Stepwise mutation of a minibinder against a PilZ domain-containing protein

The target was a bacterial PilZ domain-containing protein.

Target sequence: MTREIVEKRRFPRHKVYTSGQLEMFDGSFPVSVEELSIEGLKIRSSGSVAPETHVAIRISVGRDIVFHGQVVWVMNMLTGEEHMYQMGLQIDAILDRGKEIIDIAEREILIQDLVVIIKRV

Starting binder sequence: MEEELRAVGRRYGSRFLAELAVLAAREQGRDPTDVTFADLASDPELTRRLIEEYAPEFERRLRAEAQ

Predicted structure:
């Protein structure tokens, strides 16, 4: 049994495609959000951020949902004519319109609502 | 100021950084959804005051959670 199988999936991960903004203390850049869960995000961008860096991911789909956490891994997607990076993030806080959502069940409901909104477009 | 905020993040984690952003918005009379990490770095005096004022309470919460 590989370690990746045992410990990566405690919460459902939803495959999506939506725009977001990665925010740092000294700048921000656009990202595509590819997976959402209460514990992690997977994103893609032409920019990258080193592992362990504290970041926020802002997703604006009718309202602002902000995910605070750290970059865990970065993978260079050496395809085509442009370099693209895929990044996995550990999420430690989720804010809905500036209000922190602490309860696990509420976070799951928020993620499910967000996925529904994203997929309607 | 960015180095100070990075040190705060290493010590207290991303959750405290998120709380600082909300607290800063409150002090400025702004909608908390409009505040970014860059805004924290742009007002060092406010940010240092907020860290000093609220970090002890955050540490107390962390200790309580560890028990």
């Amino acid at each position: 049994m590989t370690r990746e199988i045992v410990e990566k999936r405690r919460f459902p991960r939803h495959k999506v495609y939506t725009s977001g903004q990665l925010e740092m203390f000294d700048g921000s850049f656009p990202v595509s959000v590819e997976e959402l869960s209460i514990e992690g995000l997977k994103i893609r961008s032409s920019g990258s951020v080193a592992p362990e860096t504290h970041v926020a991911i802002r997703i604006s789909v009718g309202r602002d949902i902000v995910f605070h956490g750290q970059v865990v891994w970065v993978m260079n997607m050496l395809t085509g004519e442009e370099h693209m990076y895929q990044m996995g993030l550990q999420i430690d806080a989720i804010l809905d319109r500036g209000k922190e959502i602490i309860d696990i069940a509420e976070r799951e409901i928020l993620i499910q609502d967000l996925v529904v909104i994203i997929k309607r477009v | 100021m960015e180095e100070e905020l990075r040190a705060v993040g290493r010590r207290y984690g991303s959750r405290f950084l998120a709380e600082l952003a909300v607290l800063a918005a409150r002090e400025q009379g702004r909608d908390p959804t409009d505040v970014t990490f860059a805004d924290l770095a742009s007002d060092p005096e406010l940010t240092r005051r907020l860290i000093e004022e609220y970090a002890p309470e955050f540490e107390r919460r962390l200790r309580a959670e560890a028990q």

All structures and binding outcomes described here came from a structure prediction model, and none was measured.

The first step, T33→V in a loop of the binder, was predicted to be roughly neutral. Valine kept threonine's backbone hydrogen bond to target R58 and its contact with R97, and also reached D64, while binder F37 gained a contact with target H54. A bond made through the main chain needs no hydroxyl, which may explain why the similarly shaped valine served as well. The starting design remained the current lead.

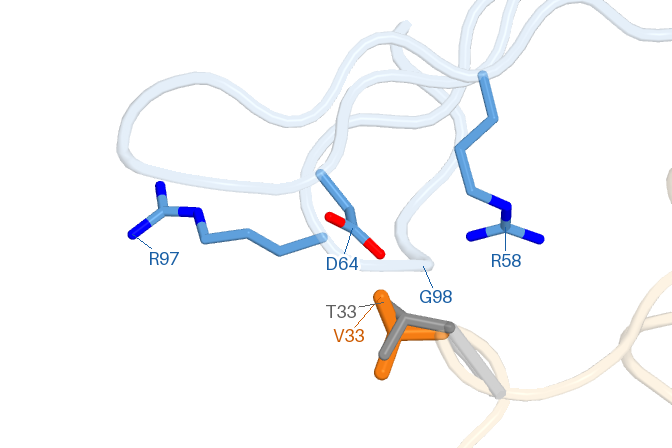
T33→V near target R58, D64, R97 and G98, with the old side chain in gray, the new one in orange and target residues in blue. Each close-up shows one of several predicted models, with close polar atoms joined by dashes; the discussion ignores those that don't recur across predictions.

Per the model, E2→I + A18→E probably lowered affinity. E2, in the binder's first helix, had rested against target F25, and A18, in the second, against target H68. The variant could not be placed reliably on the target. A larger, charged side chain may have fitted poorly in the space alanine occupied, although either mutation could have been responsible. Neither was kept.

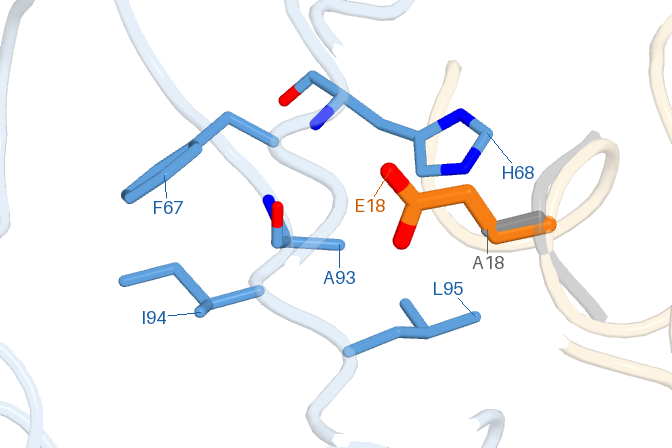
A18→E, with the variant laid onto the earlier pose, near target H68, A93 and L95.

The R10→N form was predicted to perform better than the current lead. In the first helix, arginine had only grazed target H54, whereas asparagine hydrogen-bonded to it through both backbone and side chain. A short amide apparently suited the histidine better than a long, flexible cation, enough to outweigh binder R6 losing its contact with target F25 and its salt bridge to D26. This variant became the current lead.

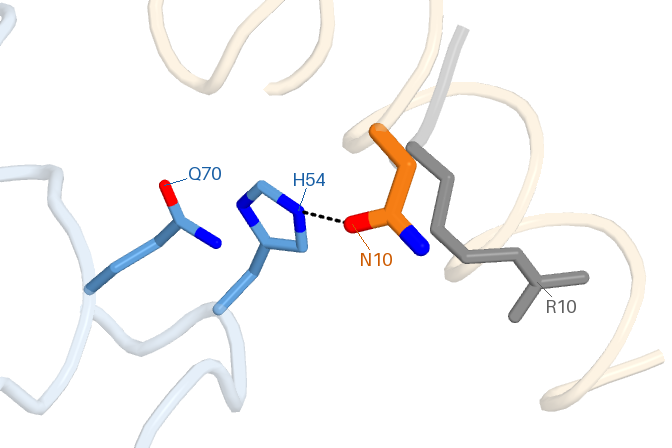
R10→N beside target H54 and Q70.

With P32→E, the modelled binder held the target far less firmly, and the mutation was dropped. This loop proline had made only a marginal contact with target G98, too little to explain why the variant had no dependable pose. Proline restricts the backbone, so its role may have been to shape the loop for its neighbors.

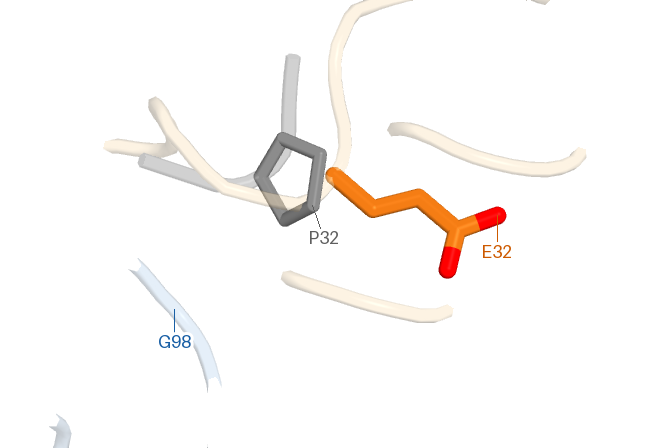
P32→E beside target G98.

The binder bearing R15→A + R30→L was expected to stick less well than the current lead. R15, in the second helix, had lain against target A93 and formed a salt bridge with E100, which alanine cannot do. R30, in the loop, had no consistent target contact. The lost charge pair was the likelier cause, but the mutations were not separated and the variant's placement was uncertain. Both were discarded.

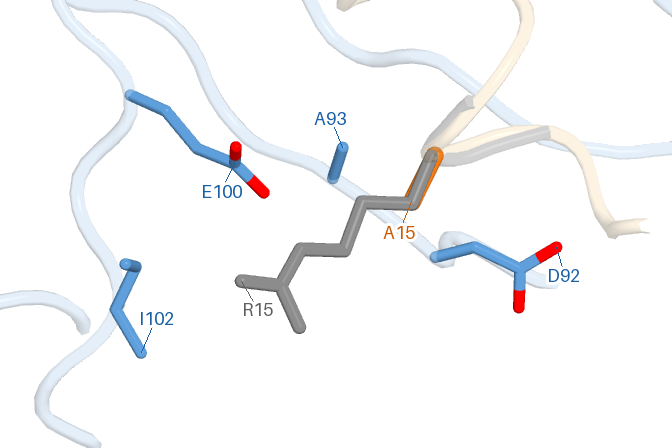
R15→A near target D92, A93, E100 and I102.

The predicted effect of L17→A + E19→L was a large loss. Both positions lay in the second helix, where L17 had nestled against target F25 and H54, and E19 had sat near the like charge of target E100. No trustworthy complex emerged. Any relief of that repulsion may have been outweighed by removing leucine's nonpolar bulk, and the current lead was unchanged.

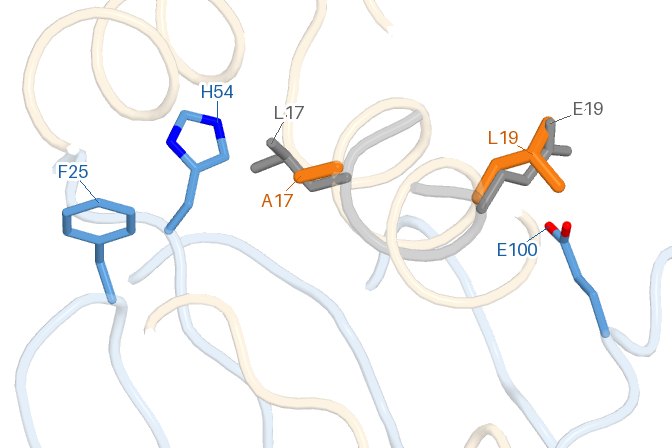
L17→A + E19→L near target F25, H54 and E100.

According to the model, E2→K + A18→F probably reduced affinity sharply. Binder E2 had touched target F25 and the similarly charged D26, so lysine looked electrostatically reasonable, but the model found no convincing way to dock the variant. As with glutamate earlier, phenylalanine may have crowded target H68 from position 18, although that position was never mutated alone. The pair was set aside.

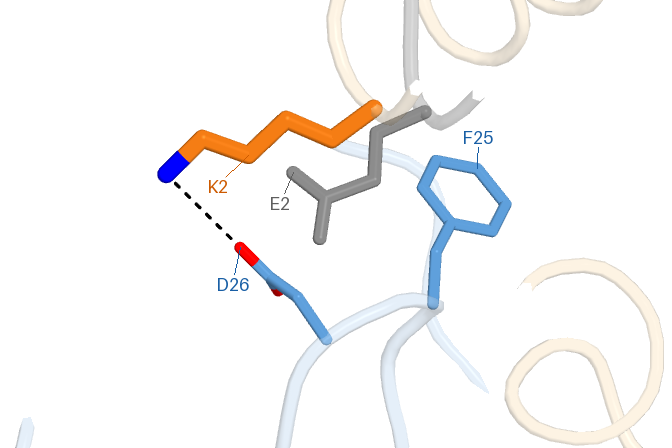
E2→K beside target F25 and D26.

Against the target, the E2→M + S14→N form performed far worse than the current lead in the prediction, and was not retained. S14, in the second helix, had hydrogen-bonded to target H54 and the backbone of G69 while fitting against H68 and D92. The variant's contacts could not be determined. Asparagine may have been too large for this close polar fit, though a contribution from methionine could not be excluded.

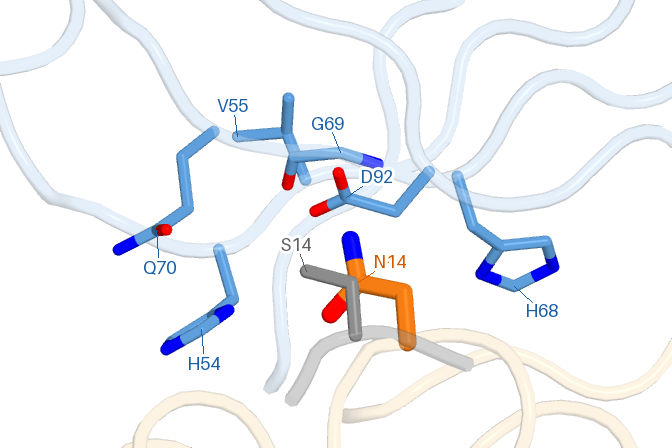
S14→N, with the variant laid onto the earlier pose, among target H54, H68, G69 and D92.

With L17→F, the binder was predicted to hold the target less firmly. Leucine had fitted against target F25 and H54, while the phenylalanine variant settled into no reliable position. Hydrophobicity alone was evidently insufficient. Together with the earlier alanine variant, this suggested a space matched to leucine's size and shape, and leucine stayed.

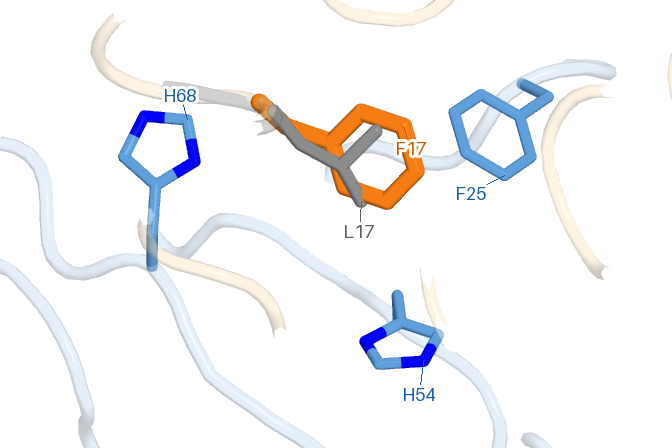
L17→F near target F25, H54 and H68.

The binder bearing L5→A + A41→E was computed to stick far less well than the current lead. L5 in the first helix and A41 in the third had both contacted target F25. Trimming one and charging the other plausibly spoiled the nonpolar surroundings of that ring, but without a credible pose their effects could not be told apart. Neither was carried forward.

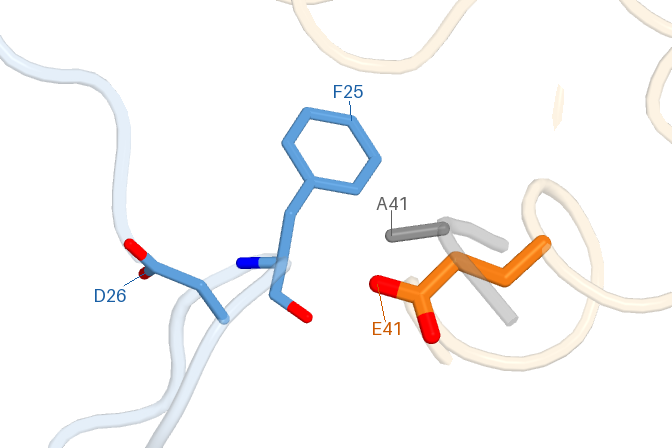
A41→E near target F25 and D26.

For R6→Y + P32→H, the prediction was much weaker binding, and the current lead stood. By this point binder R6 only skimmed target F25 and H54, as P32 did G98, so the old contacts did not explain the variant's failure to dock convincingly. The result was consistent with a structural role for proline, although the bulky tyrosine might also have interfered.

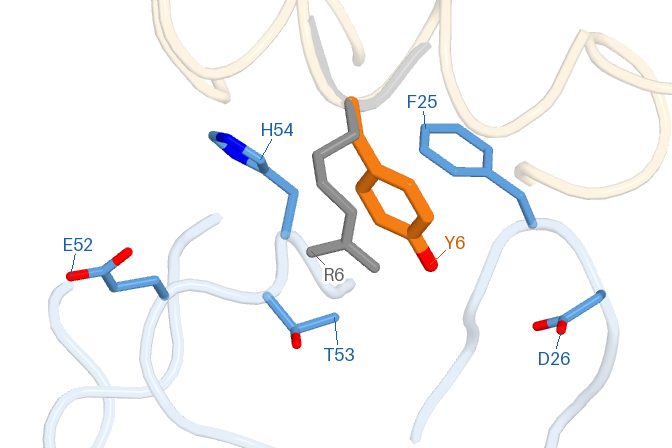
R6→Y near target F25, D26 and H54.

In the model, A38→E probably lowered affinity by a wide margin. Alanine, in the third helix, had lightly brushed target M24 and F25, and the variant had no well-defined placement. Glutamate may have been unwelcome because it brought negative charge to a nonpolar patch flanked by target E23 and D26. It was rejected.

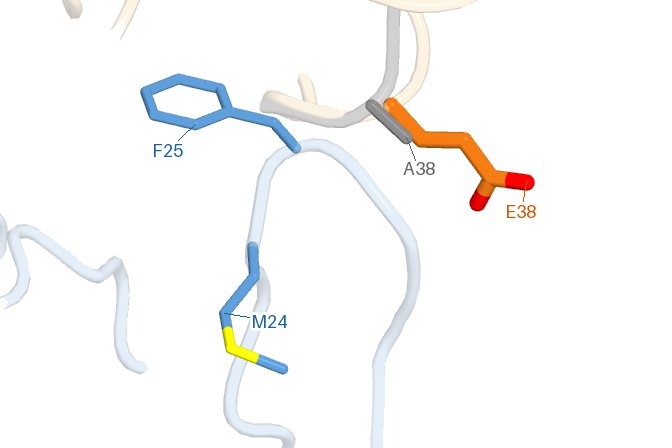
A38→E beside target M24 and F25.

The F37→L + A38→S form was predicted to perform far better than the current lead. Leucine preserved phenylalanine's contacts with target M24, F25, V55 and H68, gave up E23 and picked up A56. Serine lay against F25 and made a backbone-to-backbone hydrogen bond with M24. The smaller leucine may have let the third helix seat more closely, but neither mutation was tested alone. Both entered the new current lead.

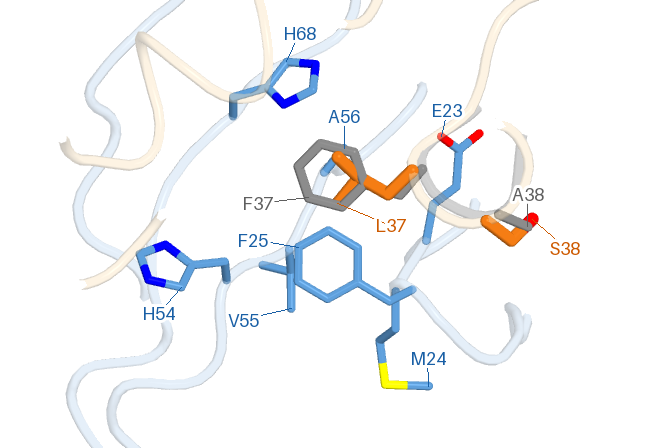
F37→L + A38→S among target M24, F25, V55, A56 and H68.

With E2→R + T33→V, the modelled binder held the target about as firmly as the current lead, which was retained. Arginine still touched target F25 and D26, without glutamate's repulsion. Valine kept the backbone bond to target R58 but lost threonine's hydrogen bond to the R97 backbone. Binder R15 also eased away from target E100, V35 lost its bond to R58, and L37 left A56. Gains and losses may have cancelled.

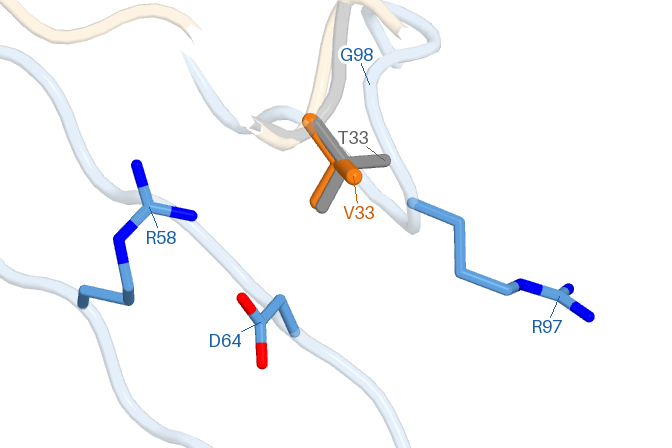
T33→V near target R58, D64, R97 and G98.

The binder bearing T33→I + D34→E, both in the loop, was expected to stick less well than the current lead. Isoleucine made the same contacts as valine had, again lacking the bond to the target R97 backbone, and glutamate gave up aspartate's faint contact with target R58. These small differences did not clearly explain the decline. Neither mutation was adopted.

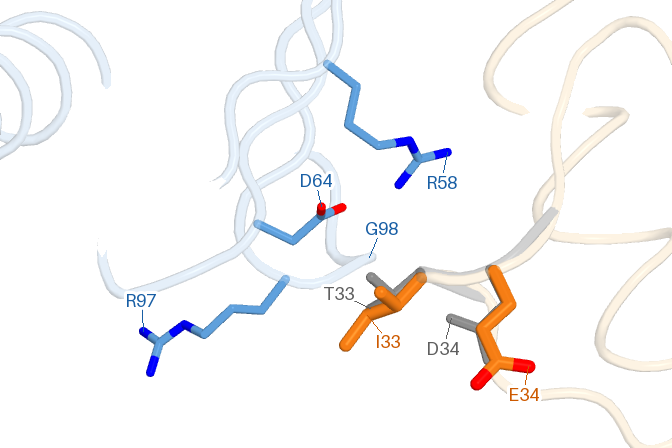
T33→I + D34→E near target R58, D64 and R97.

The computed verdict on L5→F + G9→D was far worse binding. In the first helix, L5 had leaned on target F25 and G9 had passed just within reach of target H54. The variant could not be positioned with confidence. Both replacements added bulk, and aspartate added charge where there had been no side chain, so crowding was a plausible cause. The current lead was kept.

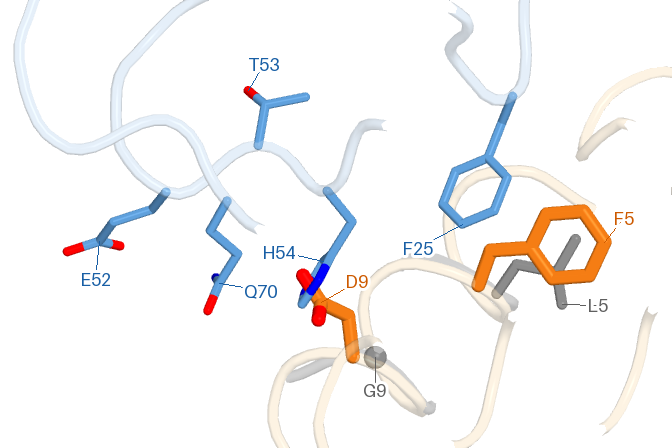
L5→F + G9→D, with the variant laid onto the earlier pose, near target F25, E52, T53 and H54.

Per the model, T33→V + S38→R probably raised affinity. Valine kept the backbone bond to target R58 but traded D64 and R97 for V66, L95 and D96, a more nonpolar setting, while binder D31 met R97 and hydrogen-bonded to the G98 backbone. Arginine stayed against target F25 without serine's backbone bond to M24. Binder R15 lost its close fit with target A93 and E100, though it kept the salt bridge, and V35 lost its bond to R58. Since T33→V had brought no gain before, arginine may have mattered, perhaps by complementing nearby acidic residues, but it was not isolated. Both mutations were kept.

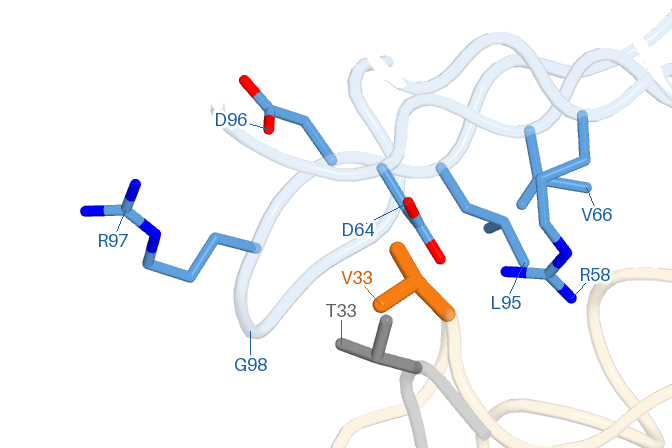
T33→V near target R58, V66, L95, D96 and R97.

This variant was the best overall, with a confidently modelled interface and far better predicted binding than the start. Its net mutations were R10→N, T33→V, F37→L and A38→R.

Final binder sequence: MEEELRAVGNRYGSRFLAELAVLAAREQGRDPVDVTLRDLASDPELTRRLIEEYAPEFERRLRAEAQ

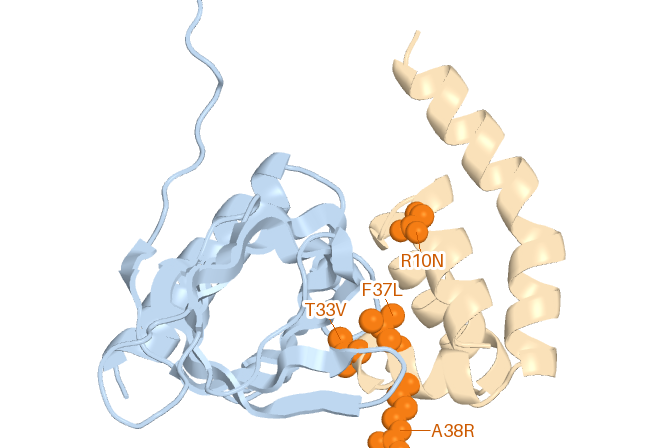
The final complex, with the target in pale blue, the binder in pale orange and side chains that differ from the start as orange spheres.

For this target, the predictions favored a closely fitted, largely nonpolar surround for F25, supplied by leucines at binder positions 5, 17 and 37 and alanine at 41. They favored short polar side chains, N10 and S14, to hydrogen-bond with target H54, and little bulk at G9 and A18, facing target H54 and H68. Binder R15 supplied a positive partner for target E100. In the loop, they favored proline at 32 and threonine or valine at 33, whose backbone bonded to target R58. Position 38 accepted small or positively charged side chains.

The clearest things to avoid, from single mutations, were glutamate at binder position 32 or 38 and phenylalanine at 17. Paired mutations argued more tentatively against enlarging positions 9, 14 or 18, resizing L5, shrinking L17, removing the charge of R15 or placing an acid at 41.